One leucine, standing on a helix beside a pair of acidic residues, was the meeting point for the binding loops of our starting nanobody. It belonged to the target, an AlpA family phage regulatory protein from Enterobacterales. The structures and outcomes that follow were all predicted by a model, and none was verified by measurement.

This was the target: MSENTQRKKARRNNDIQITTREFALMLGIPEHELGVAAATTNILRGMTLPAPVSLLKGKTRQFWLTDCLDFAEQLKGASAKNK

And this was the starting nanobody: EVQLVESGGGLVQPGRSLTLSCAASGFISSGDVSGWYRQAPGKQRELVAAIYLGLTFYADSVKGRFTISRDNAKNSIYLQMNSLRPEDTALYYCALTTPSSLSLTVGSVQYWGQGTQVTVSS

A model of the two together, with the target as the first chain:
């Protein structure tokens, strides 16, 4: 396989996709704050948000749960519980 | 140092229910993330349900049918599986904690039990 390779589907069977609402609940912040950051700067509280699940044709933004958990841990770095 | 023992699996008909239990023994750092995974024959192990700080998350294929819960006092995690379907047939594993990482990619999970088989067959 020397062709240009795209990562399209391998992660869906191993992970859970969550919505912006669910991610915001995980972080303990308002959904609209997260939604605006994801749609604009891709920065929340000084940290880069995880990449969304592939954005095709303006689909609803979703995230991989494991990436969200990694971000949540980083966000709580000043008062980390599991590091 | 942590041992995980899954139980509660079995052979059931479609539409029936099972409750899976995962008991941890030894010291637990209270792990902030716990999850149930499953592996069907010939497929990769996948995350089915997770619980983090009291919040629960589910794969779309089980949403509304499965409920994960955690009893910290008993160091146990439960998976209530209702309305079981043949496609739920798999070996089910729990992961209770990972002191070195919260990563839930299958290759990064440090503690697995032996699993408990759930078979749904008409």

Numbering ran sequentially along each chain, with no antibody scheme. That leucine was the target's L69, and against it lay the binder's V33 from CDR1, Y52 from CDR2 and L104 from CDR3. Nearby, the binder's L55 and F57 covered a nonpolar patch around the target's M26, while the framework reached the target's N14 and I16. Each step was made on the best design so far, which I will call the reference, and was judged against it.

We began with F57G and T105L, which together made predicted binding far weaker. The binder's F57, in CDR2, had rested on the target's I18, M26 and L65, while T105, in CDR3, only grazed the target's T66. The variant could not be placed reliably. Glycine probably left the nonpolar patch uncovered, although the two substitutions were not separated.

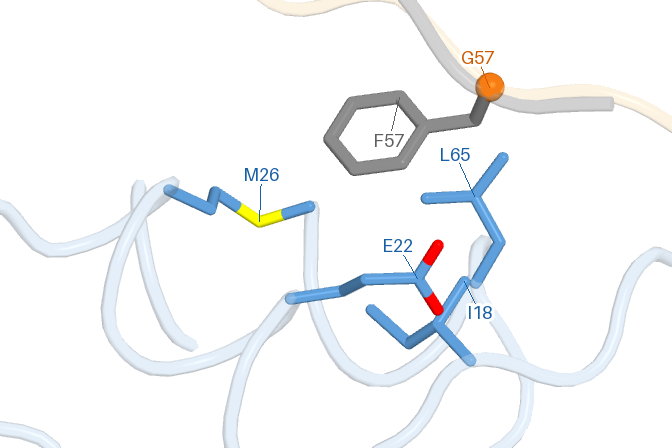
F57G laid onto the earlier pose, with the old side chain in gray, the new residue in orange and the target's I18, E22, M26 and L65 in blue. Each close-up shows one of several predicted models, with close polar atoms joined by dashes; the text counts only contacts that most of the models share.

As a result of S108R, modelled affinity toward the target was gained. The serine at this CDR3 position had no lasting partner, whereas arginine formed salt bridges with the target's D70 and E73. A long, positive side chain seemed well suited to that acidic stretch of helix. The framework also engaged the target's N14, through packing by E46 and a hydrogen bond between the backbones of L47 and N14. S108R was carried forward in the new reference.

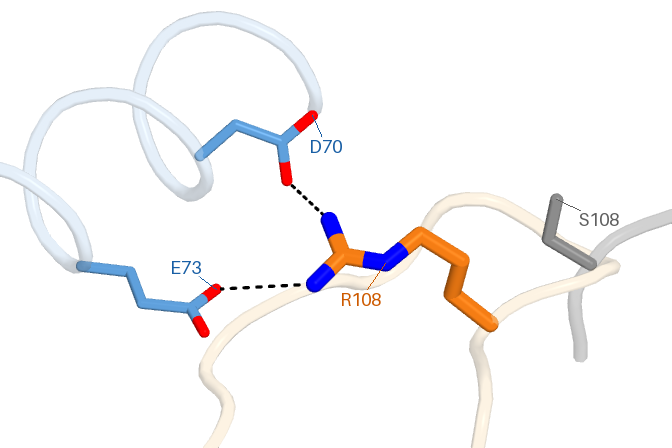
S108R beside the target's D70 and E73.

A note on L53W with L102H: predicted binding went down. In CDR3, L102 had lain against the target's L69, A72 and E73, with a backbone hydrogen bond to E73. Histidine only brushed L69 and E73, and the binder's R108 lost its bridge to E73. In CDR2, tryptophan gave up the faint contact of L53 with the target's M26. The contacts pointed toward position 102, but this step alone could not settle it.

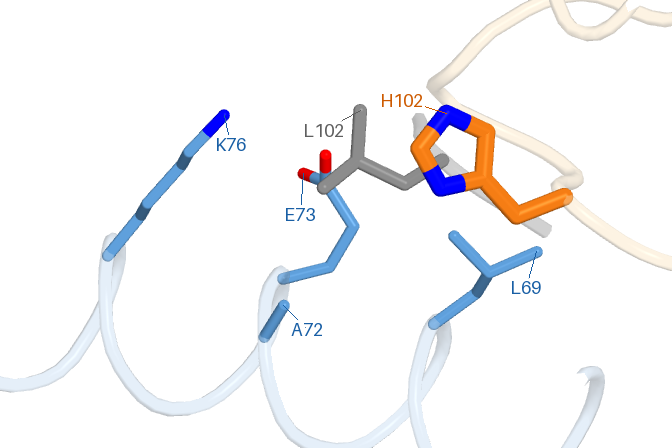
L102H with the target's L69, A72, E73 and K76.

When F57E and L104Q were applied, the hold on the target was expected to weaken greatly. The binder's F57 had covered the target's I16, I18, M26 and L65, and its L104 had leaned on the target's L69. No dependable binding arrangement remained. Both substitutions brought polar groups to greasy surfaces, where shedding their water would probably cost more than they could recover.

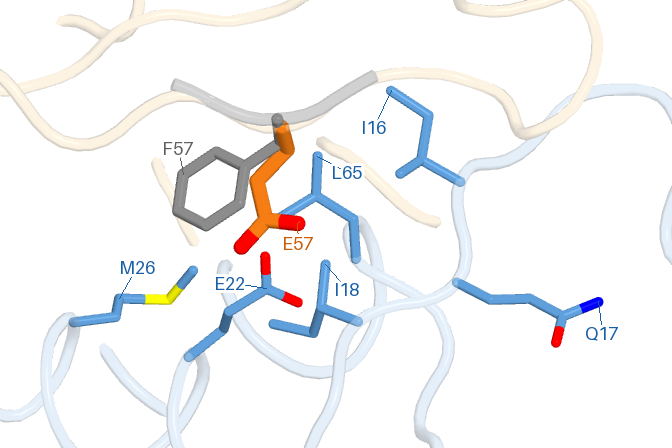
F57E laid onto the earlier pose, among the target's I16, Q17, I18, E22, M26 and L65.

For predicted binding, L102I was essentially inconsequential. Isoleucine kept the packing against the target's L69, A72 and E73. The backbone hydrogen bond to E73 disappeared, while the framework's Q44 gained a hydrogen bond to the target's N14. An aliphatic side chain of the same size apparently served about as well, and the reference kept its leucine.

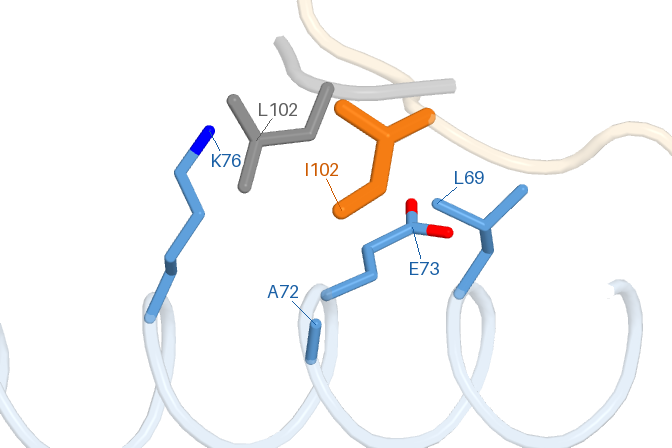
L102I against the target's L69, A72, E73 and K76.

Computed affinity following S100N turned out about unchanged. Serine and asparagine alike only skimmed the target's E73, which suggested that this CDR3 position lay at the rim of the interface. The binder's R108 lost its bridge to the target's D70 without evident cost. The substitution was not kept.

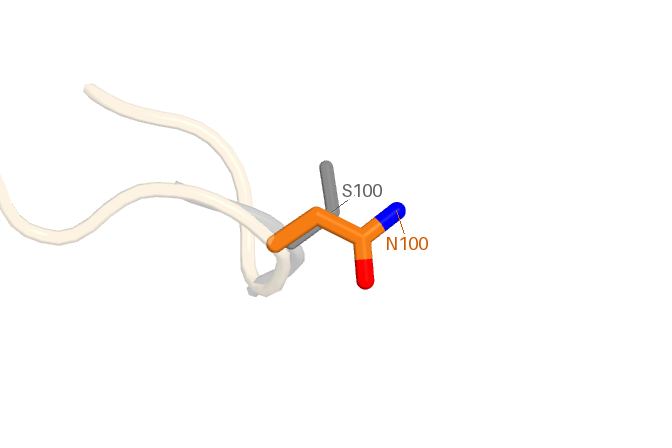
S100N, with no target residue near enough to be drawn.

The pair F57V and L102V made modelled binding much weaker. The binder's F57 had spanned the patch around the target's M26, and its L102 had reached the target's L69 and A72. With valines there, the model found no convincing way to seat the nanobody. Valine is nonpolar but short, so greasiness without reach was probably insufficient at one or both positions.

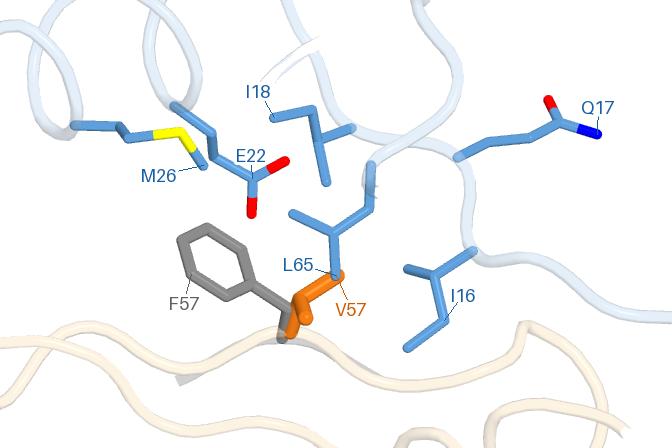
F57V laid onto the earlier pose, with the target's I16, Q17, I18, E22, M26 and L65.

As a result of R108N, predicted affinity was lost. The salt bridges to the target's D70 and E73 vanished, and asparagine found no steady contact in their place. Like the original serine, it was polar but short and neutral, which apparently offered those carboxylates little.

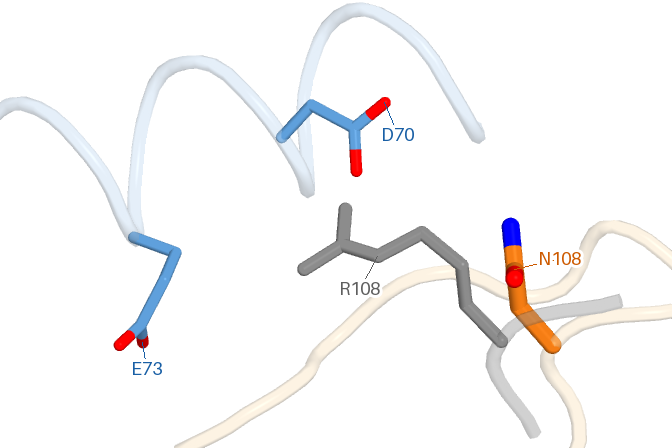
R108N near the target's D70 and E73.

As for Y58V, computed binding stayed about where it was. This CDR2 residue made only glancing contact with the target's I16, before and after. Although it sat next to the binder's F57, its ring seemed to contribute little to the interface. The reference retained tyrosine.

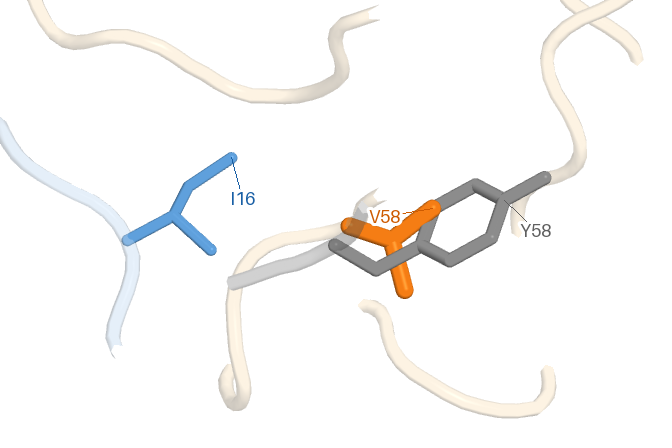
Y58V beside the target's I16.

When L102H was applied alone, binding was predicted to weaken. The leucine's contacts with the target's L69, A72 and E73 gave way to a light touch on D70, and the binder's R108 lost its bridges to D70 and E73. So histidine could do harm without L53W. Its flat, polar ring probably fitted poorly where an aliphatic chain had been, disturbing other parts of CDR3 as well.

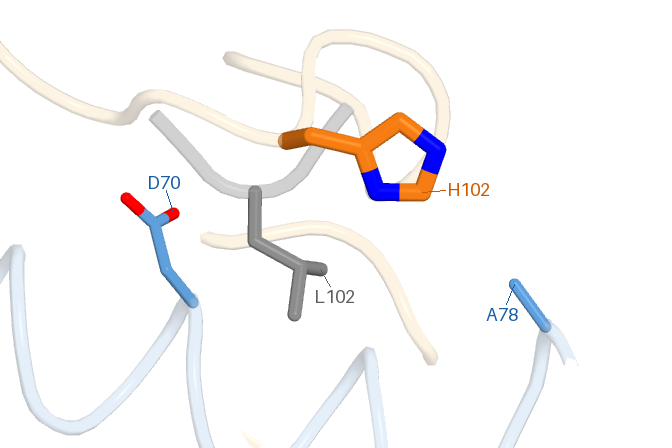
L102H, with the old binder laid onto the new pose and the target's D70 and A78 drawn.

For modelled binding, L53I was of little consequence. Either isomer at this CDR2 position just reached the target's M26, so moving the branch point presumably had little packing to improve or spoil. The reference stood.

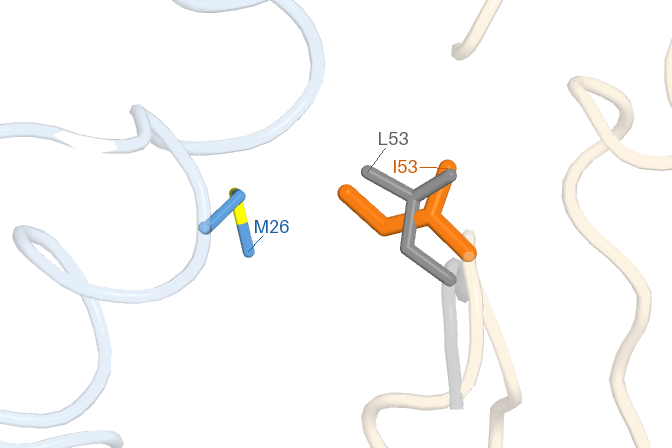
L53I next to the target's M26.

Predicted affinity following L102W and R108V turned out lower. Tryptophan lost the leucine's seat on the target's L69, A72 and E73 and merely grazed D70, while valine replaced the arginine's salt bridges with no lasting contact. Excess bulk at one CDR3 position and lost charge at the other could both have contributed.

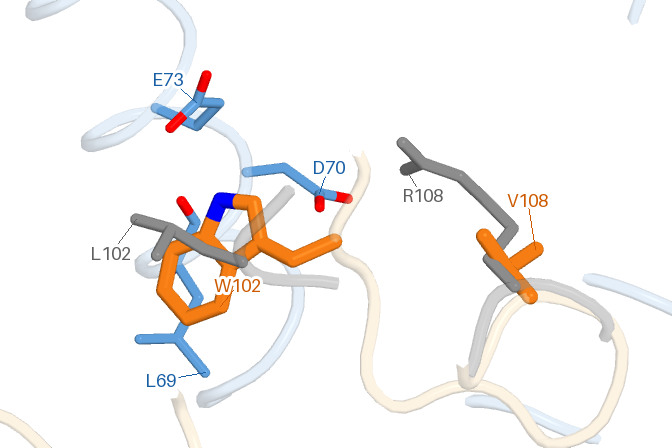
L102W and R108V, with the old binder laid onto the new pose near the target's L69, D70 and E73.

Together, Y52Q and T105E made computed binding far weaker. The binder's Y52 had lain across the target's M26 and L69, and its T105 had hovered by the target's T66 and D70. The variant had no trustworthy placement. Glutamine removed an aromatic surface, and glutamate brought negative charge toward an acidic region, so either might have been responsible.

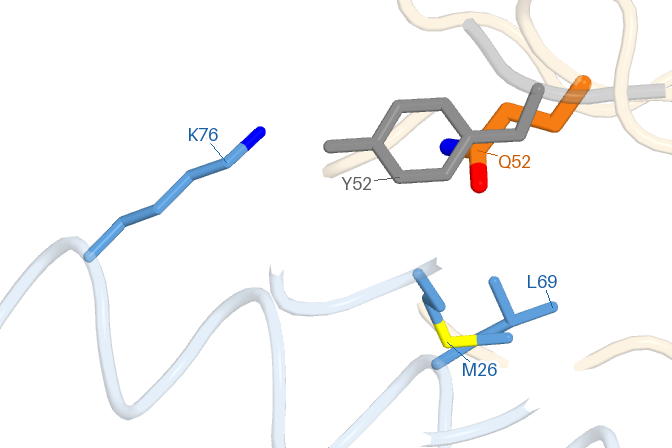
Y52Q with the target's M26, L69 and K76.

As a result of R108K, modelled affinity was neither clearly gained nor lost. Lysine only brushed the target's D70, without the arginine's bridges to D70 and E73, while the binder's F57 picked up packing on the target's E22. Set beside serine and asparagine, this suggested that positive charge near the acidic helix mattered more than any particular bridge. Arginine stayed in the reference.

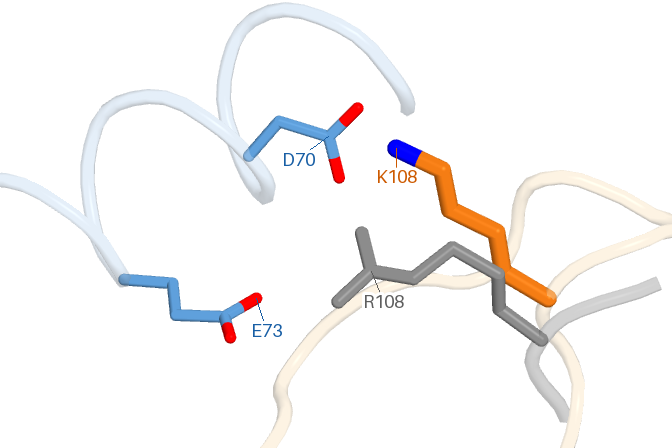
R108K beside the target's D70 and E73.

A note on F57M with S103D: predicted binding fell steeply. The binder's F57 had sat on the target's I16, I18, M26 and L65, and S103, in CDR3, had made a hydrogen bond to the target's D70. Afterward, no reliable complex emerged. Flexible methionine may have been a poor stand-in for the ring, and aspartate may have been repelled by D70, but their shares remained unknown.

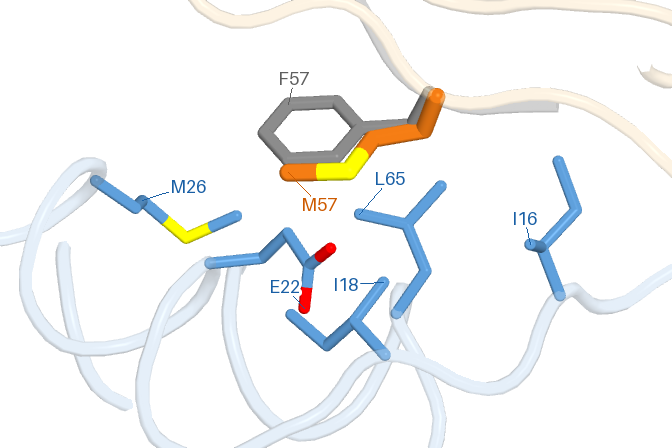
F57M among the target's I16, I18, E22, M26 and L65.

When Y52E and L53F were applied, binding was expected to weaken sharply. Of these CDR2 neighbors, the tyrosine had pressed on the target's M26 and L69, whereas the leucine had scarcely met M26. The model could no longer position the binder with confidence. A carboxylate on that nonpolar surface was the likelier culprit, though the added phenylalanine could not be cleared.

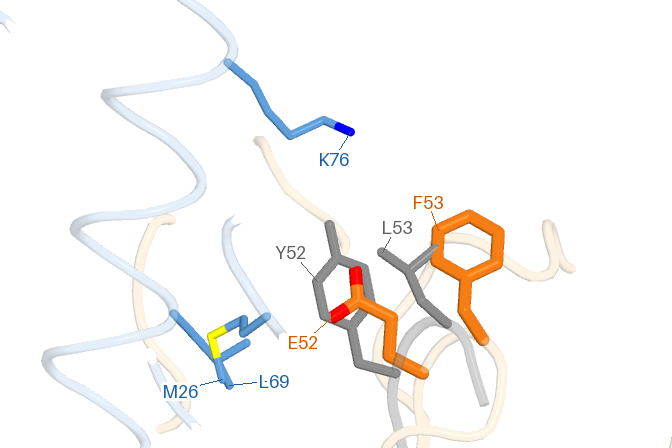
Y52E and L53F laid onto the earlier pose, with the target's M26, L69 and K76.

For predicted binding, Y52K was very harmful. With the ring that had joined the target's M26 and L69 removed, no credible pose was found, and here there was no second substitution to blame. Glutamine, glutamate and lysine had now all accompanied large losses, which suggested that this position needed a broad, largely nonpolar face.

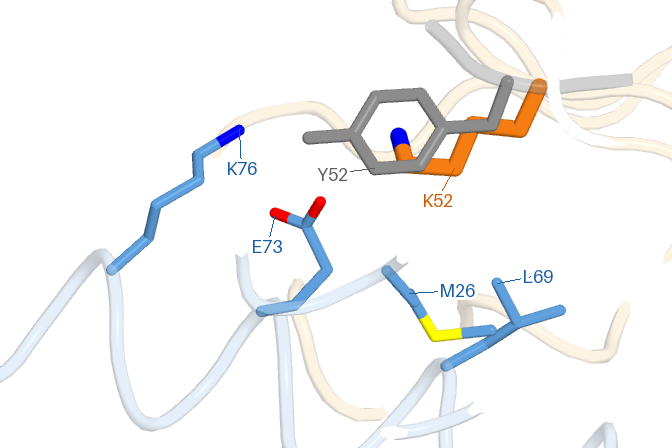
Y52K with the target's M26, L69, E73 and K76.

Computed affinity following S103R turned out lower. The serine's hydrogen bond to the target's D70 became a salt bridge, and the binder's Y52 gained a hydrogen bond to the target's E73. But the binder's L102 lost its packing on the target's L69 and A72, along with its backbone hydrogen bond to E73. Accommodating arginine probably shifted CDR3, costing more than the new polar contacts returned.

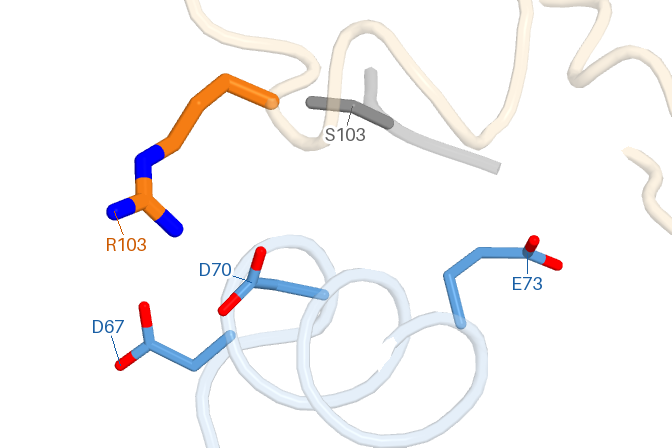
S103R near the target's D67, D70 and E73.

The pair S34A and T105R made predicted binding stronger. In CDR3, threonine had only skirted the target's T66 and D70. Arginine packed against T66, made a hydrogen bond to it and formed salt bridges with the target's D67 and D70, despite approaching the like charge of the target's R12. Position 34, in CDR1, had no steady contact as serine or alanine. Arginine offered the visible explanation, but an indirect effect of alanine could not be excluded. Both substitutions were kept.

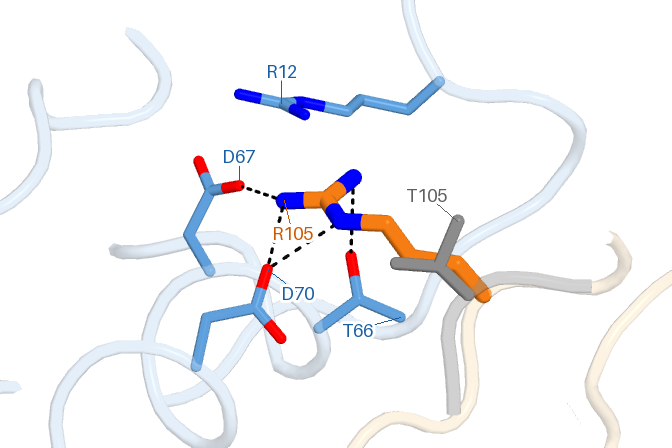
T105R with the target's R12, T66, D67 and D70.

That design, carrying S34A, T105R and S108R, was the best overall. It was predicted to bind far better than the start, with moderate confidence in its modelled interface.

This was its sequence: EVQLVESGGGLVQPGRSLTLSCAASGFISSGDVAGWYRQAPGKQRELVAAIYLGLTFYADSVKGRFTISRDNAKNSIYLQMNSLRPEDTALYYCALTTPSSLSLRVGRVQYWGQGTQVTVSS

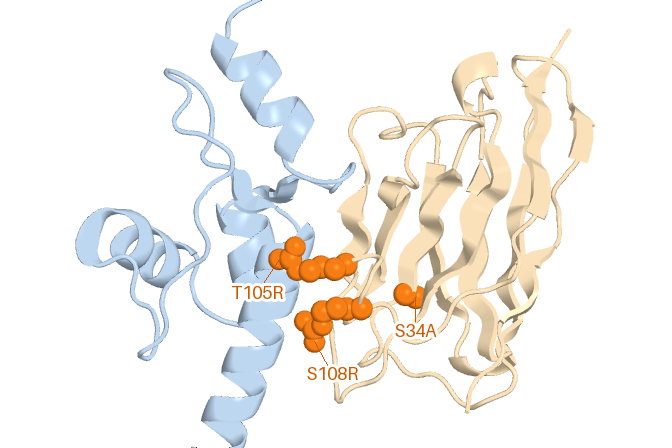
The whole final complex, with the target in pale blue, the binder in pale orange and the side chains changed by S34A, T105R and S108R as orange spheres.

So what did this target want from a binder? The predictions favored a nonpolar core, with the binder's aromatic Y52 across the target's M26 and L69, and the binder's F57 over the target's I16, I18, M26 and L65. The evidence was direct for Y52 and less so for F57, which was never changed alone. Binder position 102 did best with leucine or isoleucine. The binder's V33, L55 and L104 completed the core, and its E46 and L47 held the target's loop at N14 and I16, though none of these was tested individually.

Beside that core, the predictions favored long, positive side chains facing the target's D67, D70 and E73: arginine or lysine at binder position 108, and probably arginine at 105. They argued against replacing the core rings with small or charged residues, against a ring at 102, and more tentatively against acidic residues facing the acidic helix. They also disfavored arginine at 103, where a new salt bridge came at the expense of existing nonpolar packing.